User: What surface of the target does this minibinder cover? The target is a DUF1643 domain-containing protein from Haloferax, possibly just one domain of it.

Target sequence: MFLDAWGFDPRDVDDIVVERGDIDGYTEAGAVLSDDEAYRYLLWRVWDPDKPTLTYIMCNPSVGRGTKNDRTLDRCTSIAQANGYGGFVVGNLFARRTPHHETLSEDDDPIGPENDRFLHALCAEAETVVAAWGGIGQKFGRPDDVTAMLDVDFFAIHENRDGSPQHPLYATQGAGLTRWHCDG

Starting binder: RPTVDDLIRFLRENGFTDLAEEVEIELGDLPLEPALDALEAFSEFIGDYSEEEIEEVIEEFKRRYQ

Folding the sequences together gives this model.
Amino acid sequence: MFLDAWGFDPRDVDDIVVERGDIDGYTEAGAVLSDDEAYRYLLWRVWDPDKPTLTYIMCNPSVGRGTKNDRTLDRCTSIAQANGYGGFVVGNLFARRTPHHETLSEDDDPIGPENDRFLHALCAEAETVVAAWGGIGQKFGRPDDVTAMLDVDFFAIHENRDGSPQHPLYATQGAGLTRWHCDG
Amino acid sequence: RPTVDDLIRFLRENGFTDLAEEVEIELGDLPLEPALDALEAFSEFIGDYSEEEIEEVIEEFKRRYQ
Repeated sequence: MFLDAWGFDPRDVDDIVVERGDIDGYTEAGAVLSDDEAYRYLLWRVWDPDKPTLTYIMCNPSVGRGTKNDRTLDRCTSIAQANGYGGFVVGNLFARRTPHHETLSEDDDPIGPENDRFLHALCAEAETVVAAWGGIGQKFGRPDDVTAMLDVDFFAIHENRDGSPQHPLYATQGAGLTRWHCDG
Repeated sequence: RPTVDDLIRFLRENGFTDLAEEVEIELGDLPLEPALDALEAFSEFIGDYSEEEIEEVIEEFKRRYQ
């Protein structure tokens, strides 16, 4: 099972729930949410467990969860498949679940109490970490904090005009990955 | 042939200033056709525009540019 390979047991974290889904096209699908479902700390999809998983760090979760995809997760699937991976894992700059990224600056706790813990665990298990929070995510101070906190070499799908790492929703089908640095 | 810069200008000229800014930042380096494909998904990502509004904007842009 995907979570069994992790360096800590997510079930030891208070106030979270592990969802598992049965989604056509995947052998494993799940997510870790807060008990009140206000936050999503992790999401994974696996279609070939004999291949590595691709790690994305995006801005914040929208409607995707352990039991269903949104358009972003469908695109993440396509990109990971095109680059030879058998699955992907998603973390976020902010764990707050909202389709309205503009409300994050007014949120009392957009990051979420456990998000940094899950980001560290995510990167400890990762072979390749893709910064994927878009131009919108780059406008916050959070990317600087996350890139300083996580001692990994980042990749991106594409570097946007402002230097930000492209969000998977905007990637062309079959996009590759390139090395990326937060300051350019 | 029209470009993504033509799309951005069209959006600004037609009162879609916030959408034009998002397109410029996120899609500005793409060829037009991939950029239009990605724009269809903005209704789910941004939430400020309905799927129908995005489709109408794309159709009007295509009508103006062949």

Reply: It covers a hydrophobic patch formed by target I136, L169 and Y170, along with H167 and a polar loop running from H158 to D162. The 66-residue binder meets this surface mainly through its second and third helices and the loop between them. All structures and outcomes here are computed predictions, untested by experiment.

User: What does A38N do as a first step?

Reply: Binder A38, in helix 3, rests against target Y170. Predicted binding is about the same with asparagine, so the starting design remains the current lead. N38 touches the same ring, while binder F45 loses contact with target I136.

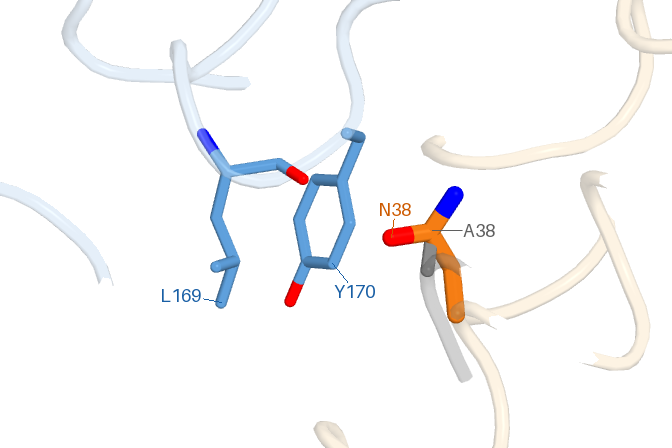
A38N beside target L169 and Y170, with the old side chain gray, the new one orange and target residues blue. Throughout, dashed lines are the polar contacts of just the one model drawn; some don't hold up in repeat predictions, and the text doesn't count them.

User: What about A38N/F45L?

Reply: This also replaces binder F45, which lies in helix 3 against target I136, H167, L169 and Y170. The pair ranks about level with the current lead and is not kept. The calculation cannot place this variant reliably, so there are no contacts to interpret.

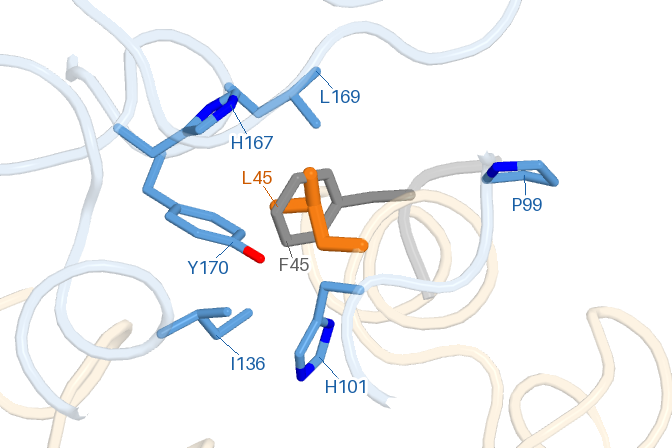
F45L among target I136, H167, L169 and Y170.

User: And F42V/G47T?

Reply: Binder F42 in helix 3 touches target Y170, and G47 in the following loop grazes target H100. The ranking hardly moves, and neither substitution is retained. V42 reaches target L169 as well as Y170, T47 skims P99 and H100, and binder F45 loses Y170. Small gains and losses may cancel.

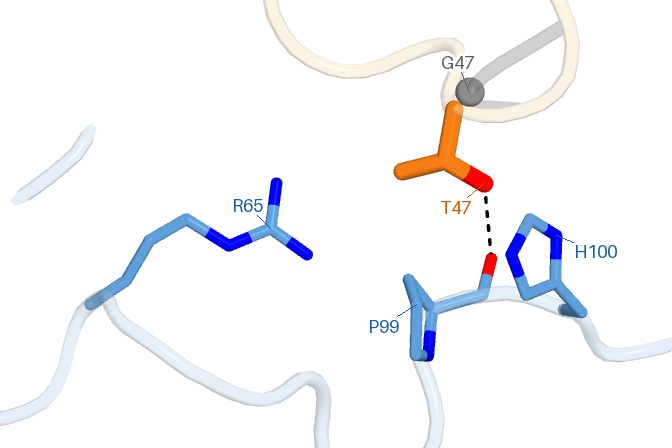
G47T near target R65, P99 and H100.

User: How does D29N/F45L fare?

Reply: Binder D29, in the loop after helix 2, hydrogen-bonds to target H158 and forms a salt bridge with R161, while F45 covers the hydrophobic patch. Predicted binding is stronger, making this the current lead.

N29 lies against target H158 and R161 and hydrogen-bonds to the E159 backbone. L45 keeps target H167, L169 and Y170, and binder D37 gains salt bridges to target R71 and R75. An amide can donate a hydrogen bond where a carboxylate cannot, which may help, though this step does not separate the substitutions.

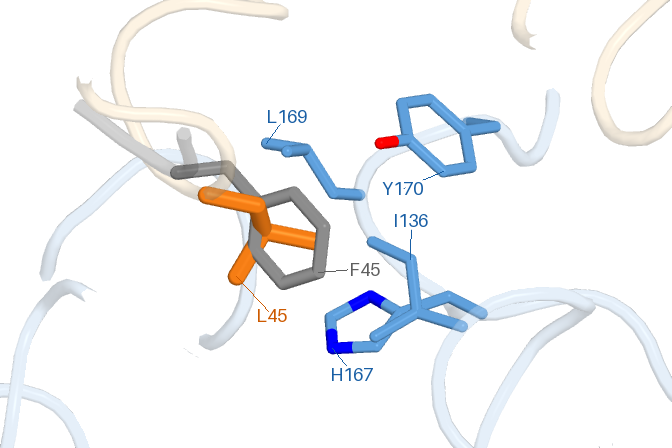
F45L with target I136, H167, L169 and Y170.

User: What happens with E24N/F42M?

Reply: Binder E24 in helix 2 forms a salt bridge with target R161, and F42 leans on target Y170. The pair is favored by the calculation and carried forward. N24 hydrogen-bonds to R161, and M42 stays on Y170. Flexible methionine may fit the ring more comfortably, but the contacts offer no clear explanation.

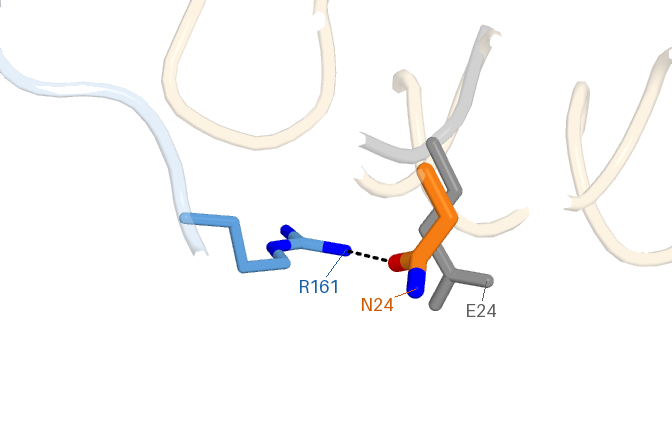
E24N next to target R161.

User: What about M42V/L45T?

Reply: In the current lead, binder M42 touches target Y170, and L45 touches target I136, H167, L169 and Y170. The variant ranks lower and is dropped. V42 still meets Y170, but T45 trades its broad packing for a hydrogen bond to that tyrosine. Lost hydrophobic coverage is a plausible cause, and both new residues are beta-branched, which tends to suit helices poorly.

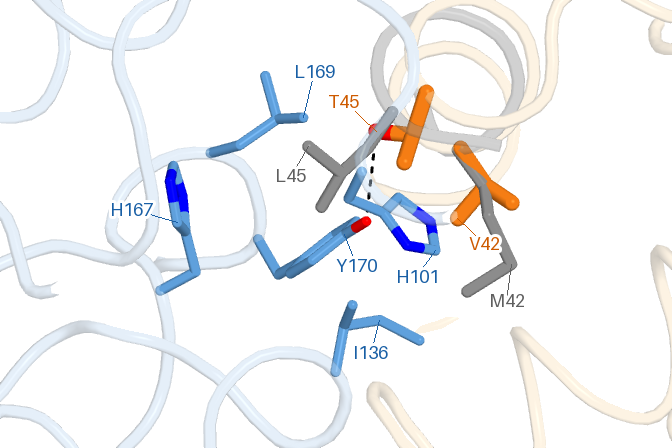
M42V/L45T with target I136, H167, L169 and Y170.

User: And V4E/N29Q?

Reply: Binder V4 in helix 1 only brushes target R161, while N29 contacts target H158, R161 and the E159 backbone. Predicted binding is far weaker, so the current lead stands. E4 remains marginal to the interface, Q29 touches H158 and hydrogen-bonds to target N160, and binder D37 loses target R75. The cost could come from the altered loop contacts or from a charge disturbing helix 1, so neither substitution can be blamed alone.

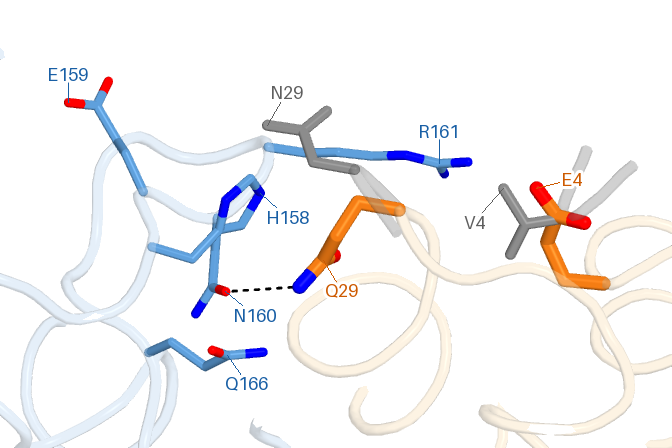
V4E/N29Q near target H158, E159, N160 and R161.

User: What does I8L/N24W/L45Y do?

Reply: Binder I8 in helix 1 is just within reach of target R161, N24 hydrogen-bonds to it, and L45 sits on the hydrophobic patch. The combination is predicted to be harmful and is set aside. L8 changes little, W24 lies against R161 without the hydrogen bond, and Y45 meets target H101, I136 and H167 but leaves L169 and Y170. Either loss might matter.

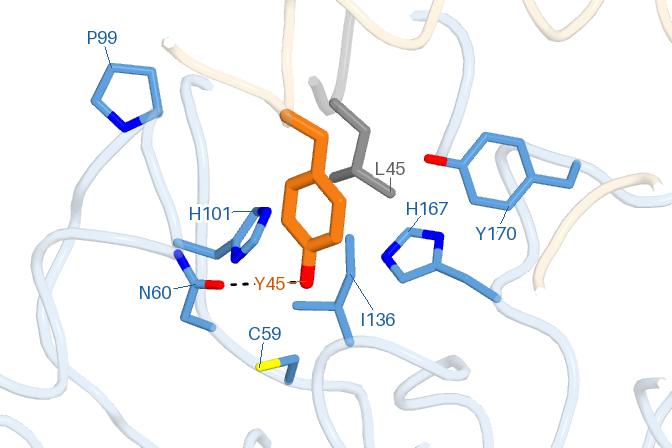
L45Y among target H101, I136, H167 and Y170.

User: What about L45N alone?

Reply: It replaces the binder leucine touching target I136, H167, L169 and Y170. The design ranks far lower and is discarded. No dependable bound arrangement emerges, but a single substitution pins the effect on position 45. A small polar amide probably cannot cover this patch as leucine does.

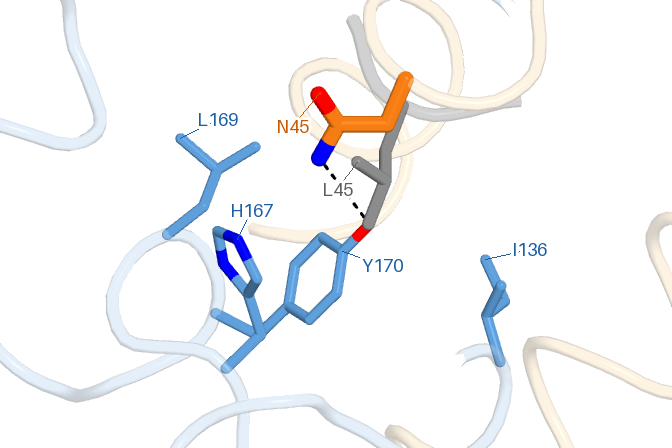
L45N with target I136, H167, L169 and Y170.

User: How does E22A/N29H compare?

Reply: Binder E22 in helix 2 makes a salt bridge with target K139, and N29 holds target H158, R161 and the E159 backbone. The pair is disfavored by the calculation and not adopted. A22 has no consistent partner, H29 retains only H158, and binder D37 loses target R75. Shedding polar contacts at either site could explain the decline.

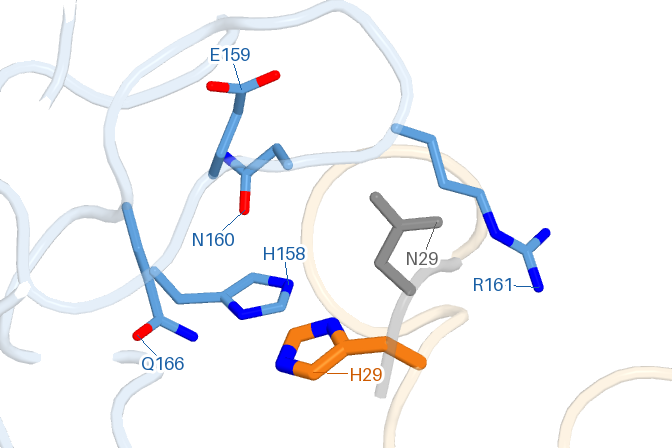
N29H beside target H158, E159, N160 and R161.

User: And N29R/A41D?

Reply: Binder N29 has those same loop contacts, and A41 in helix 3 sits against target R71 and L169. Predicted binding is weaker, leaving the current lead in place. R29 forms a salt bridge with target E159, and D41 pairs with target R71 and R75, while binder D37 loses R75. The new charge pairs may not repay the cost of removing water from them, particularly beside hydrophobic L169.

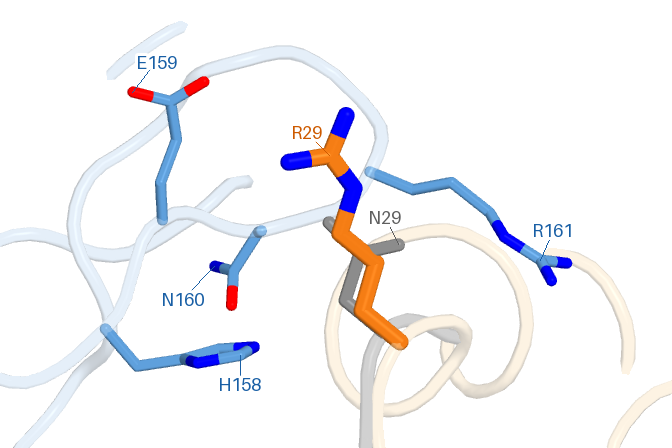
N29R beside target H158, E159, N160 and R161.

User: What about N29S/P34T?

Reply: Binder N29 bonds to the target E159 backbone, and P34 in helix 3 lightly touches target T172. The pair is predicted to be harmless but brings no clear gain, so it is not kept. S29 hydrogen-bonds to target H158 instead, and T34 stays peripheral. A small neutral polar residue seems a workable alternative at 29.

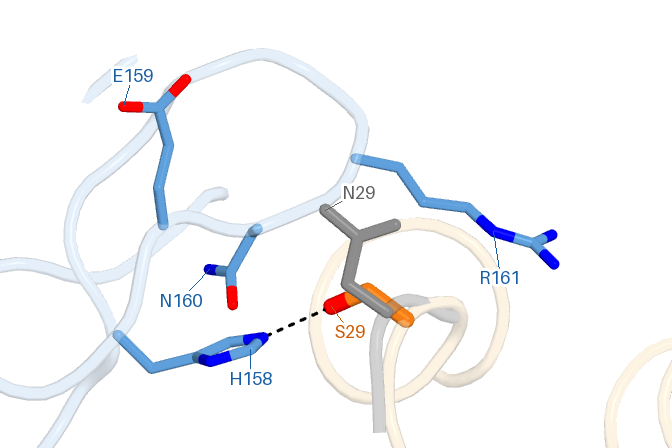
N29S beside target H158, E159, N160 and R161.

User: What happens with E26P/E44Y?

Reply: Binder E26 in helix 2 nestles against target G134, G135 and Y170, hydrogen-bonding to N160 and the backbone of G135 and I136. Binder E44 in helix 3 touches target R71 and L169. The variant is strongly disfavored by the calculation and dropped, and its placement is uncertain. Proline cannot reproduce glutamate's hydrogen bonds and may distort the helix, though E44Y could contribute too.

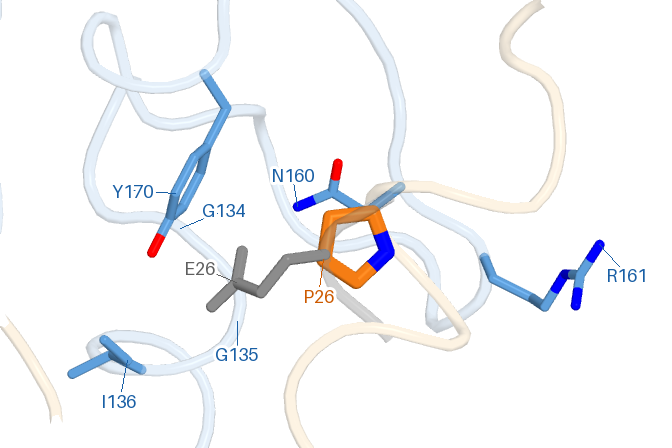
E26P laid onto the earlier design's pose, with target G134, G135, I136, N160 and Y170.

User: And I25T/L30Y?

Reply: Binder I25 in helix 2 rests on target D162, and loop residue L30 on target H158. Predicted binding is much weaker, and neither is retained. T25 keeps D162 and adds a backbone hydrogen bond with target R161, while Y30 reaches target Q166 and T172. However, binder E26 loses its bond to target I136, N29 loses H158, and D37 loses R75. The new contacts may pull the binder away from more useful ones.

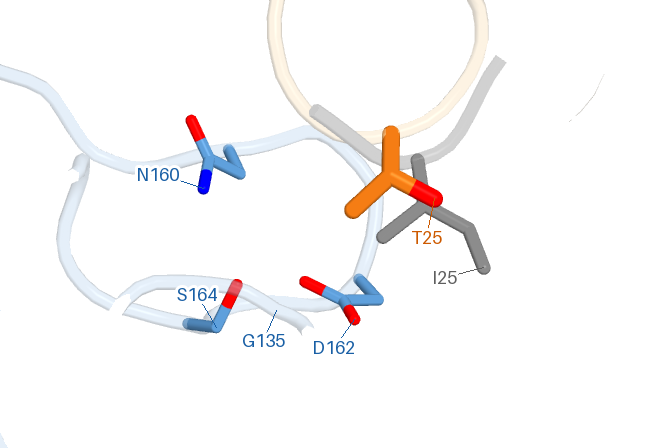
I25T near target G135, N160, D162 and S164.

User: What does A41Y do?

Reply: Binder A41 offers only a methyl group to target R71 and L169. The tyrosine variant ranks higher and becomes the current lead. Y41 has the same partners, so the gain probably comes from a broad ring covering more of the leucine and the arginine's long side chain.

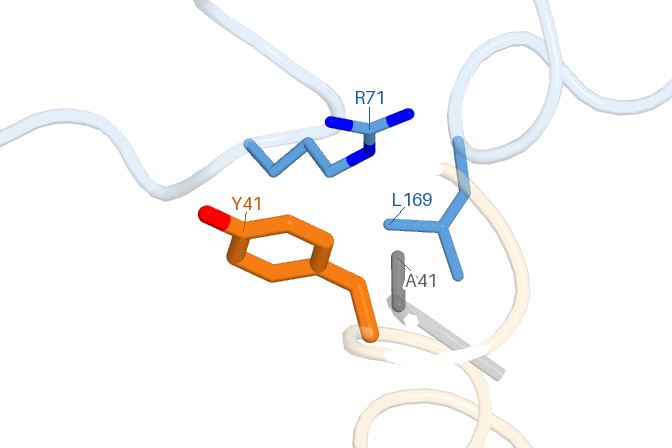
A41Y against target R71 and L169.

User: How about L30M/G47P?

Reply: Both are binder loop residues with only glancing contacts, L30 with target H158, Q166 and Y170, and G47 with target H100 and E102. The pair is predicted to be helpful and joins the current lead. M30 remains loosely engaged, while P47 settles against H100. Proline may add packing and stiffen the loop, although its effect is not isolated.

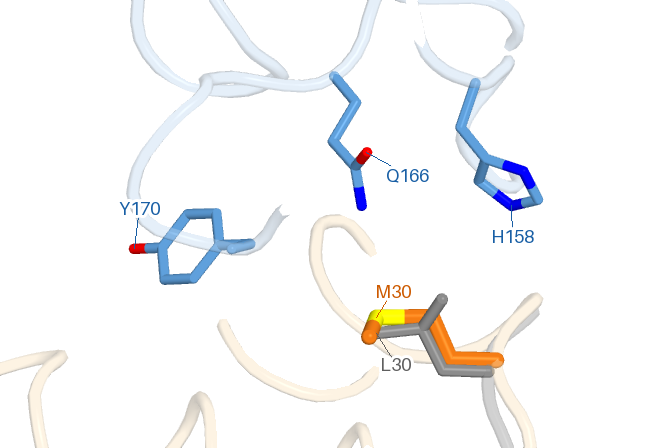
L30M near target H158, Q166 and Y170.

User: What does N29D do here?

Reply: It restores the starting aspartate where binder N29 touches target H158 and R161 and bonds to the E159 backbone. Predicted binding is weaker, so asparagine stays. D29 hydrogen-bonds to H158 and touches R161 but lacks the backbone bond. This single substitution suggests that a neutral hydrogen-bond donor suits the site better than a negative charge.

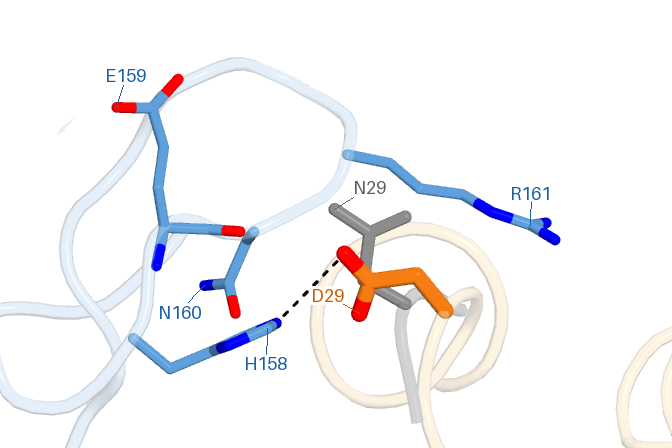
N29D beside target H158, E159, N160 and R161.

User: And E22D/N29Q/D48S?

Reply: Binder E22 pairs with target K139, N29 contacts target H158, E159 and R161, and loop residue D48 lies near the like-charged target E102. The combination ranks higher and becomes the current lead.

D22 scarcely reaches K139, Q29 keeps H158 and R161 while bonding to the backbone of target E159 and N160, and S48 has no lasting contact. Binder I46 and P47 gain target H101 and P99, respectively. Added backbone bonding and relief of repulsion may both help. N29Q also appears in the much lower-ranked V4E/N29Q, so the accompanying residues evidently matter.

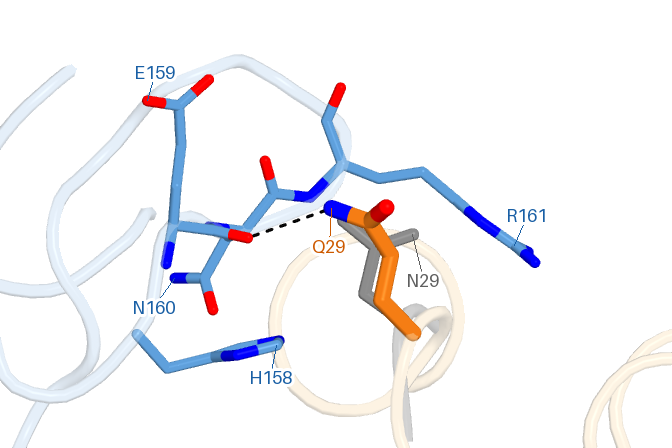
N29Q beside target H158, E159, N160 and R161.

User: Where does that leave the design?

Reply: That variant is the best overall, ranking far above the start with a confidently predicted interface. It carries E22D/E24N/D29Q/L30M/A41Y/F42M/F45L/G47P/D48S.

Final binder: RPTVDDLIRFLRENGFTDLAEDVNIELGQMPLEPALDALEYMSELIPSYSEEEIEEVIEEFKRRYQ

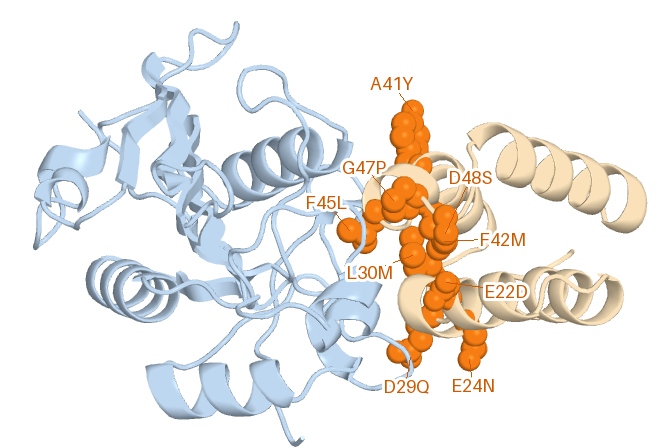
The whole final complex, with the target pale blue, the binder pale orange and side chains that differ from the start as orange spheres.

User: What does this target want from a binder?

Reply: The predictions favor a hydrophobic face on helix 3, with leucine at 45 against target I136, H167 and Y170, and tyrosine at 41 against target R71 and L169. Single substitutions support both. Methionine at 42 on target Y170 and proline at 47 on target P99 and H100 belong to favored pairs, so their own contributions are less certain.

Around that face, the predictions favor well-placed polar groups. Binder E26 bonds to the target backbone at G135 and I136, and a neutral amide at 29 bonds to it around E159. Binder D5, N24 and the G28 backbone hold target R161, while binder D37 pairs with target R71 and R75.

The clearest things to avoid are a small polar residue at binder position 45 and aspartate at 29. With less certainty, because they come in combinations, the predictions also disfavor tyrosine at 45, proline at 26, histidine or arginine at 29, an acid at 4 or 41, and I25T/L30Y, whose new contacts come at the expense of those made by binder residues 26, 29 and 37.